A tyrosine on a loop, flanked by alanine and asparagine, is the landmark of this site on a single-stranded DNA-binding protein from Eubacteriales. Around it lie strands bearing lysines and further aromatic rings. Our starting design is a three-helix minibinder of 78 residues.

Target sequence: MELKIEKKTGVLFIDNATIMFKNFSGKPSAYNAEGNRNFALVIPTREMADALASDGWNVKIKDGINPGDEPRMHLSVKIKFGRSGPNIYLTSGKNRRQLTEDEVEILDRISIARVDLDIRPYDWVTQEGTKNEKRGRAAYLQNMYVVQNIDRFAQRFAEEEAPDDEDELPFK

Starting design: MLTEEDLKEIYRYYYFGQRIAQAPSDEEVAEIRAEIKPLSERLMELIQDPDYDEEEIRELFHQVDGLQDLLYDHKFDQ

Predicted structure:
Amino acid sequence: MELKIEKKTGVLFIDNATIMFKNFSGKPSAYNAEGNRNFALVIPTREMADALASDGWNVKIKDGINPGDEPRMHLSVKIKFGRSGPNIYLTSGKNRRQLTEDEVEILDRISIARVDLDIRPYDWVTQEGTKNEKRGRAAYLQNMYVVQNIDRFAQRFAEEEAPDDEDELPFK
Amino acid sequence: MLTEEDLKEIYRYYYFGQRIAQAPSDEEVAEIRAEIKPLSERLMELIQDPDYDEEEIRELFHQVDGLQDLLYDHKFDQ
């Protein structure tokens, strides 16, 4: 995983990410409101987790259950469709398309080979100045580039069907 | 201007706030839920005003969203 931070905006640019606990469909639970789409960005090293936490990100660091287990470290990422986001692209073989809000839940069901993504920060505070003050830096998905993991057999069919002008878009 | 999706999320947070008051929880989770509920109710109240302040609503929405992150992280303590 490669991480770069845009100095002016604080946007995180992340190449070759691992994501877990995918909820692109927005399933409700005792811990999640209905319609809230999210996933966990896995943070591969304690050094990276500590750097992100020091910068204000709400990083969860959980020691392993058994002695010698690696720590579990992640950042929860929110997916909010609206005026500013997100753009989500799915590549399956040679076919690339942008997923709409109604289509994005497919990401809960497919095997993923690669993810690159951009995260926008939002600093929030509640009960500021009190003993009960809470604050954090929320992670909102800005862009996401997903490559679907397809088997060799399906990949050959996709290559046979690829058009010469695969970037061409239909006129509206 | 608030989008249709913004309004849906505010309604969903309202119903979530009502629902989570009934779920069993430990003290830390209960504290977070107790903060979410009145904020989600305030959001619902604010959008009823035809002259609502969009910036105030977005600020409050991000506070609820942030508390939801803290609550969601407790899922991984299980």
């Amino acid at each position: 995983m490669e991480l770069k931070i845009e100095k002016k905006t604080g946007v995180l640019f992340i190449d070759n990410a691992t994501i877990m606990f995918k909820n692109f469909s927005g399933k409700p639970s005792a811990y999640n409101a209905e319609g809230n789409r999210n996933f966990a960005l896995v943070i591969p090293t304690r050094e990276m987790a500590d750097a992100l936490a020091s910068d204000g990100w709400n990083v969860k660091i959980k020691d392993g259950i058994n002695p010698g287990d690696e720590p579990r470290m992640h950042l929860s990422v929110k997916i909010k469709f609206g005026r500013s986001g997100p753009n989500i692209y799915l590549t399956s073989g040679k076919n690339r398309r942008q997923l709409t809000e109604d289509e994005v839940e497919i990401l809960d069901r497919i095997s993923i080979a690669r993810v690159d993504l951009d995260i926008r920060p939002y600093d929030w505070v509640t009960q500021e100045g009190t003993k009960n003050e809470k604050r954090g830096r929320a992670a909102y998905l800005q862009n996401m580039y997903v490559v679907q993991n397809i088997d060799r057999f399906a990949q050959r069919f996709a290559e046979e069907e690829a058009p010469d002008d695969e970037d061409e878009l239909p006129f509206k | 201007m608030l989008t249709e999706e913004d309004l849906k999320e505010i309604y969903r947070y309202y119903y979530f706030g009502q629902r989570i008051a009934q779920a069993p929880s430990d003290e830390e989770v209960a504290e977070i839920r107790a903060e979410i509920k009145p904020l989600s109710e305030r959001l619902m109240e604010l959008i009823q005003d035809p002259d609502y302040d969009e910036e105030e609503i977005r600020e409050l929405f991000h506070q609820v969203d942030g508390l939801q992150d803290l609550l969601y992280d407790h899922k991984f303590d299980q």

Nothing here is measured: the structures are predicted, and every effect comes from comparing modelled interfaces. Each mutant is judged against the parent sequence, the best design up to that point.

## Position 35

What does E35M do in the binder's second helix? It is predicted to impair binding. Glu35 hydrogen-bonds to the target's Thr126 and Gln127 and forms a salt bridge with its Lys134. Methionine merely rests against that lysine, and the binder shifts. This polar patch seems to call for a charged partner.

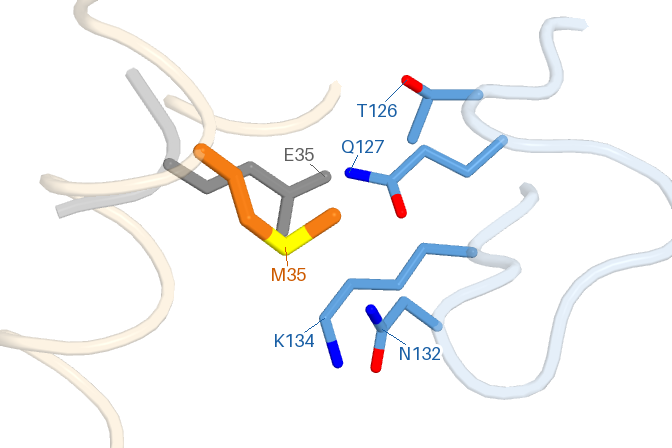
E35M beside the target's Thr126, Gln127 and Lys134, with the old side chain gray, the new one orange and target residues blue. Each close-up shows one of several predicted models, with close polar atoms joined by dashes; some don't hold up in repeat predictions, and the text doesn't count them.

## Position 76

How does F76Q fare, near the end of helix 3? Predicted affinity falls. Phe76 lies against the target's Phe21 and His74, whereas glutamine finds no lasting partner and the pose moves. Those rings probably prefer a nonpolar neighbour.

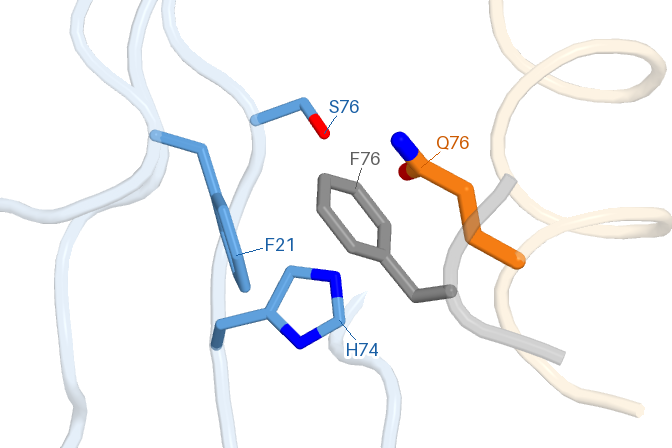
F76Q with the target's Phe21, His74 and Ser76.

## Positions 1, 62 and 65

What about M1Y+H62V+D65F? Predicted binding is far weaker, and no reliable complex emerges. In the parent sequence, His62 touches the target's Tyr122 and Tyr140, while Asp65 pairs with its Lys78 and Lys80 and hydrogen-bonds to Tyr140. Removing that acid is a plausible cause, though no change is tested separately.

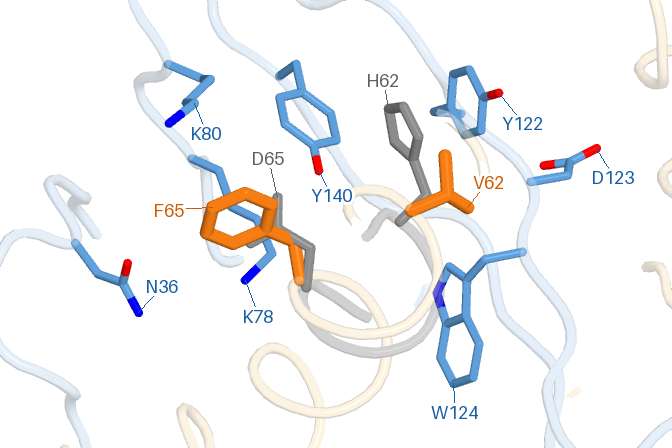
D65F and H62V among the target's Lys78, Lys80, Tyr122 and Tyr140.

## Positions 43, 72 and 76

Where does L43M+Y72L+F76I take us? This mutant is predicted to bind better and becomes the parent sequence. Leu72 stays against the target's Asn32 and Asn38, giving up tyrosine's hydrogen bond to Asn38 and its contact with the landmark, Tyr31. Ile76, unlike glutamine, still covers the target's Phe21 and His74. Binder position 43 has no regular partner either way. Smaller nonpolar groups may fit helix 3 better, but the credit belongs to the set.

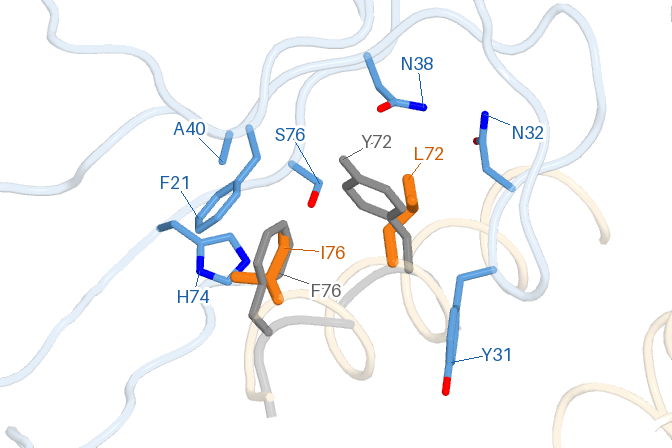
Y72L and F76I facing the target's Phe21, Tyr31, Asn32, Asn38 and His74.

## Positions 1, 68 and 77

Does M1G+Q68N+D77S make a difference? Predicted affinity is about the same, so the parent sequence stays. Gln68 hydrogen-bonds to the target backbone at Tyr31 and Ala33, which the shorter asparagine only grazes. Ser77 loses aspartate's salt bridge to the target's Lys60 but keeps a backbone hydrogen bond to its Lys62. These losses are either cheap or offset.

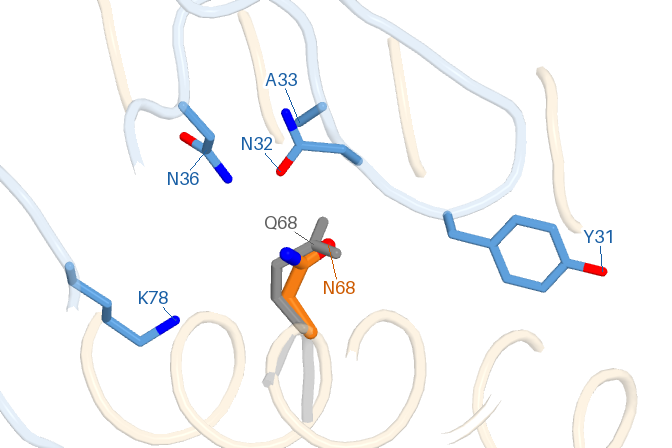
Q68N near the target's Tyr31, Asn32, Ala33 and Asn36.

## Position 1

And M1G alone? Predicted binding is essentially unchanged, and the parent sequence stands. Met1 has no consistent contact here, while Gly1 hydrogen-bonds through its backbone to the target's Arg83. The terminal side chain appears to matter little.

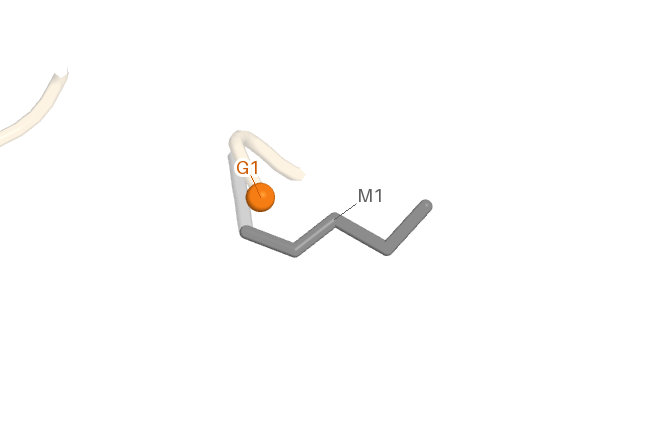
M1G, with no target residue near enough to draw.

## Position 5

What follows from E5Y in helix 1? It is predicted to improve binding, and we carry it forward. Glu5 sits near the target's Glu101, one negative charge beside another. Tyrosine removes that pairing, lies against the target's Lys80, Phe81, Gly82 and Glu101, and hydrogen-bonds to the Phe81 backbone. Both relieved repulsion and new packing probably contribute.

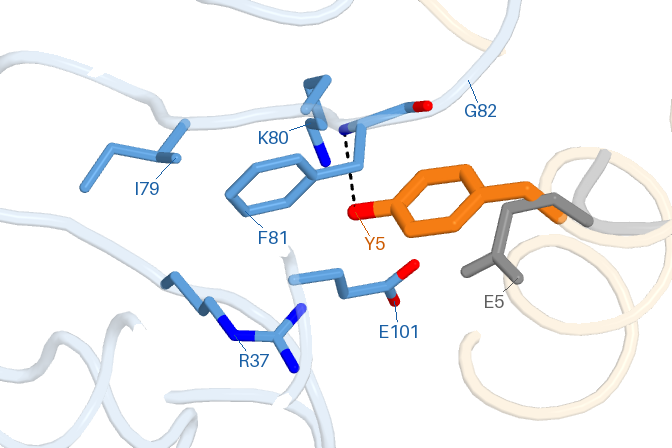
E5Y against the target's Lys80, Phe81, Gly82 and Glu101.

## Positions 63 and 71

How does helix 3 take Q63Y+L71R? Predicted affinity drops sharply, with no trustworthy pose to inspect. Gln63 had hydrogen-bonded to the target's Val125 backbone and touched its Thr126, and Leu71 had leaned on its Tyr31. A bulky ring or an added charge could disrupt these contacts, but we cannot tell which is responsible.

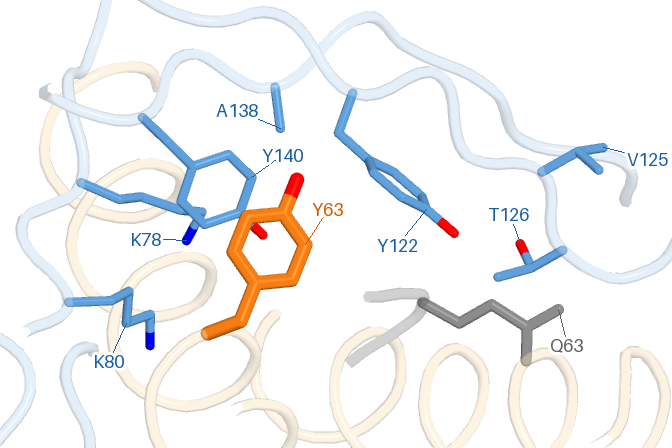
Q63Y laid onto the earlier design's pose, near the target's Tyr122, Val125 and Thr126.

## Positions 20 and 68

What happens with I20T+Q68N? Predicted affinity rises, giving a new parent sequence. Thr20, like isoleucine, only brushes the target's Ala30, and Asn68 again gives up glutamine's hydrogen bonds to the loop backbone. The binder's Phe16 gains contact with Ala30, while its Leu70 leaves the target's Trp124. These contacts do not clearly explain the gain, and neither change is isolated.

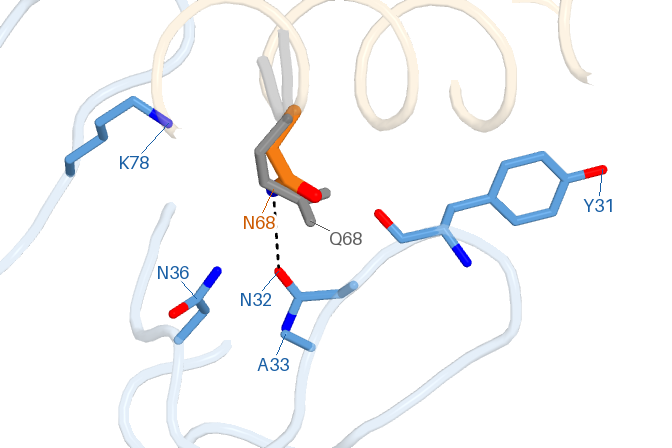
Q68N beside the target's Tyr31, Asn32, Ala33 and Lys78.

## Positions 33, 75 and 77

Two of the changes in R33T+K75R+D77E preserve charge, so what should we expect? The mutant is predicted to bind much worse. Thr33 lacks arginine's hydrogen bond to the target's Ala30 backbone. Arg75 trades packing on the target's Tyr31 for a hydrogen bond to its Asn38, and the salt bridge from binder position 77 moves from Lys60 to Lys62. A loosened hold on the tyrosine's loop may be the cost.

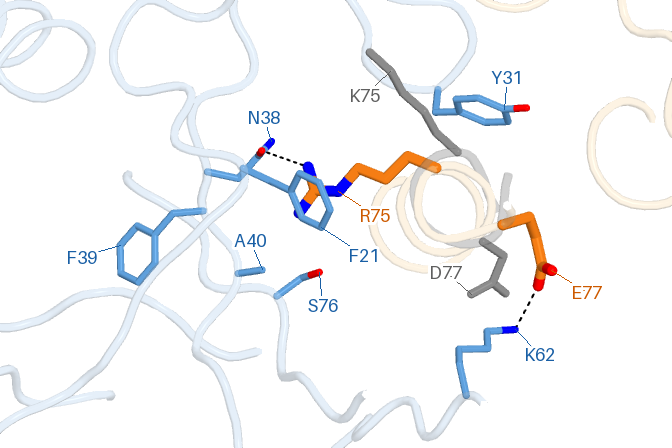
K75R and D77E with the target's Tyr31, Asn38 and Lys62.

## Position 72

What does a ring do here, in L72F? Predicted affinity is far lower. Leucine touches the target's Asn32 and Asn38, but phenylalanine leaves Asn38 to lie along Tyr31, Asn32 and Ala33. The binder's Tyr5 and Glu9 also lose some packing, suggesting that the extra bulk disturbs distant contacts.

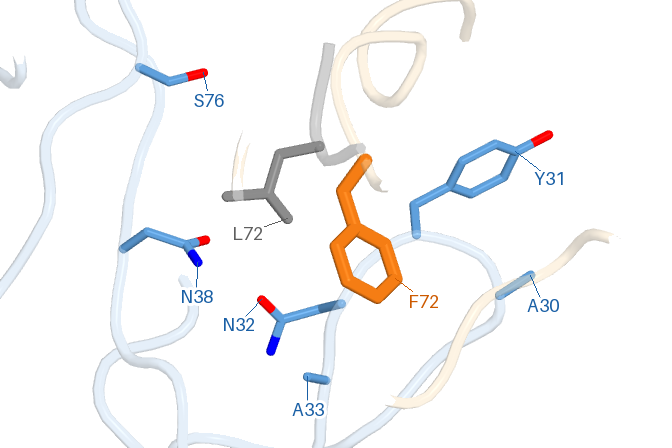
L72F with the target's Tyr31, Asn32, Ala33 and Asn38.

## Positions 54, 59 and 61

What comes of E54Q+E59K+F61T, early in helix 3? Predicted binding weakens greatly. Gln54 loses the salt bridge to the target's Arg83, Thr61 loses phenylalanine's packing on its Lys80, and binder position 59 stays marginal. The pose shifts, taking the binder's Tyr5 off Lys80 too. Making the binder more positive beside these basic residues may add to the damage.

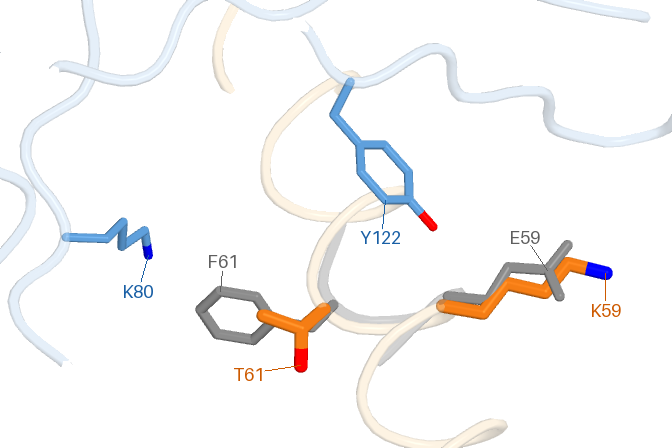
F61T and E59K near the target's Lys80 and Tyr122.

## Positions 31, 62 and 75

How does E31Q+H62W+K75I compare? Its predicted affinity is lower. Trp62 keeps histidine's contacts with the target's Tyr122 and Tyr140 and also reaches Lys80. Ile75 stays on the target's Tyr31, and Gln31 loses only a faint touch on its Lys134. Elsewhere, the binder's Glu54 loses its salt bridge and Gln63 its hydrogen bond, perhaps outweighing the added packing.

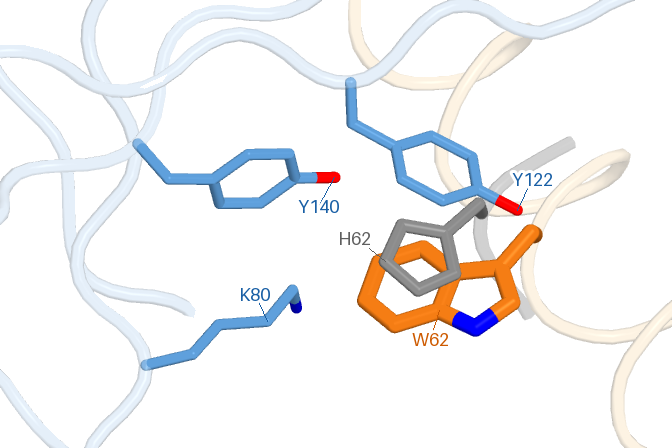
H62W among the target's Lys80, Tyr122 and Tyr140.

## Position 33

Can lysine stand in for arginine, as in R33K? The swap is predicted to impair binding severely. Arg33, in helix 2, hydrogen-bonds to the target's Ala30 backbone, and lysine, like threonine earlier, makes no lasting contact. Since the charge is preserved, arginine's reach and hydrogen-bonding geometry are probably what count.

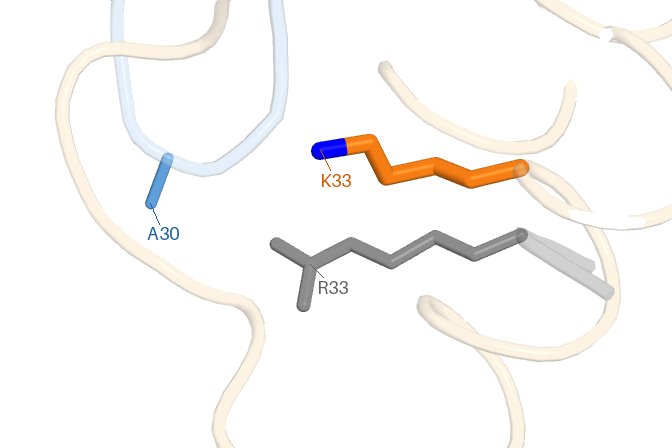
R33K beside the target's Ala30.

## Positions 2 and 75

What do we get from L2R+K75Y? Predicted affinity falls steeply. Arg2 loses leucine's slight contact with the target's Arg83. Tyr75 leaves the target's Tyr31 for its Phe21, Arg72 and His74, and as the binder moves, Tyr5 loses its hold on the target's Lys80 and Phe81. The new contacts apparently cannot replace the old arrangement.

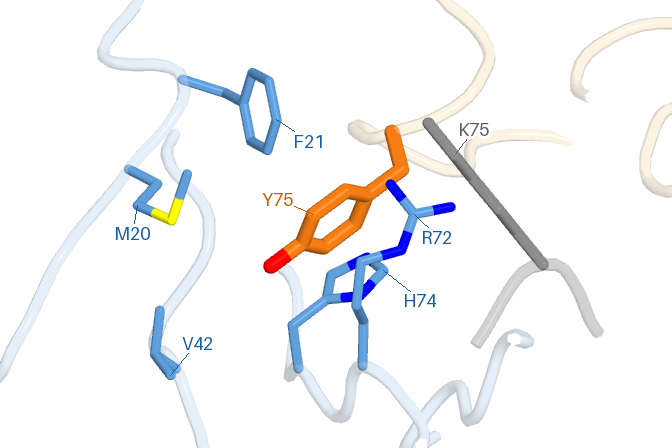
K75Y near the target's Phe21, Arg72 and His74, with the old binder laid onto the new pose.

## Positions 62, 66 and 75

How about H62P+G66I+K75I? Predicted binding is much weaker, and the model settles on no dependable complex. Proline removes the ring facing the target's Tyr122 and Tyr140 and tends to break helices. The binder's Gly66 lies close to the target's Lys78 and Trp124, where isoleucine may lack room. Either could explain the result, and Ile75 is again not tested alone.

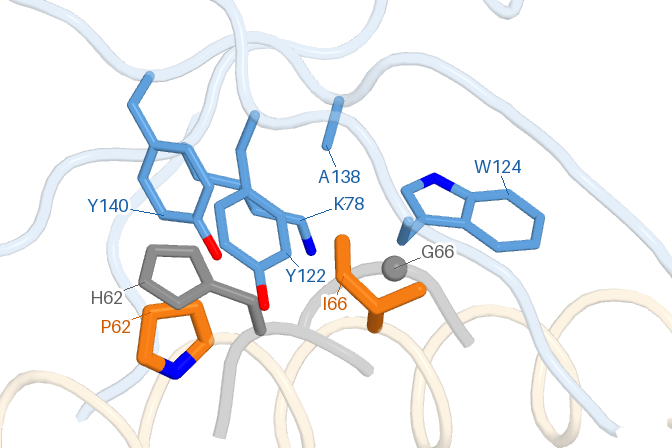
G66I and H62P facing the target's Lys78, Tyr122, Trp124 and Tyr140.

## Position 72 again

What if L72Y restores the starting residue? The mutant is predicted to bind far worse. Like phenylalanine, tyrosine lies along the target's Tyr31, Asn32 and Ala33 and misses Asn38. The pose shifts, and the binder's Tyr5 loses much of its contact. Tyrosine did reach Asn38 in the starting design, so its fit seems to depend on the surrounding sequence.

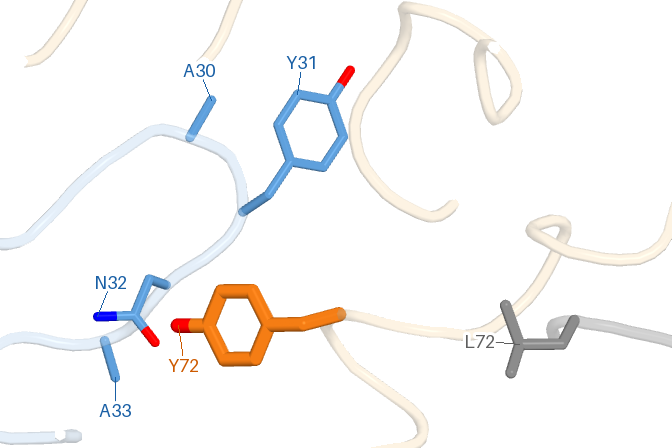
L72Y along the target's Tyr31, Asn32 and Ala33, with the old binder laid onto the new pose.

## What the target wants

The best design carries E5Y+I20T+L43M+Q68N+Y72L+F76I. It is predicted to bind far better than the start, with a confidently modelled interface.

Final design: MLTEYDLKEIYRYYYFGQRTAQAPSDEEVAEIRAEIKPLSERMMELIQDPDYDEEEIRELFHQVDGLNDLLLDHKIDQ

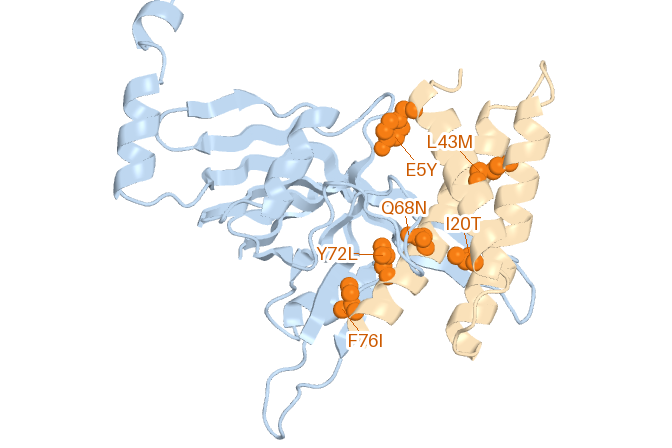
The final complex, target pale blue and binder pale orange, with side chains that differ from the start as orange spheres.

The predictions favor a binder that surrounds the target's Tyr31 loop. Binder residues Phe16, Val29, Leu71 and Lys75 pack on the tyrosine, and Arg33 holds the neighbouring backbone. Single changes support arginine at binder position 33, glutamate at 35 facing the target's Lys134, tyrosine at 5 beside its Phe81 and Glu101, and leucine at 72 against its Asn38. Position 76 suits a nonpolar side chain, such as isoleucine.

Combined changes suggest, less firmly, keeping the binder's acids Glu54 and Asp65 opposite basic target residues, along with Phe61, His62, Gln63 and the small Gly66. The predictions disfavor an acid at binder position 5, methionine at 35, lysine at 33, glutamine at 76 and, in the final sequence, an aromatic ring at 72.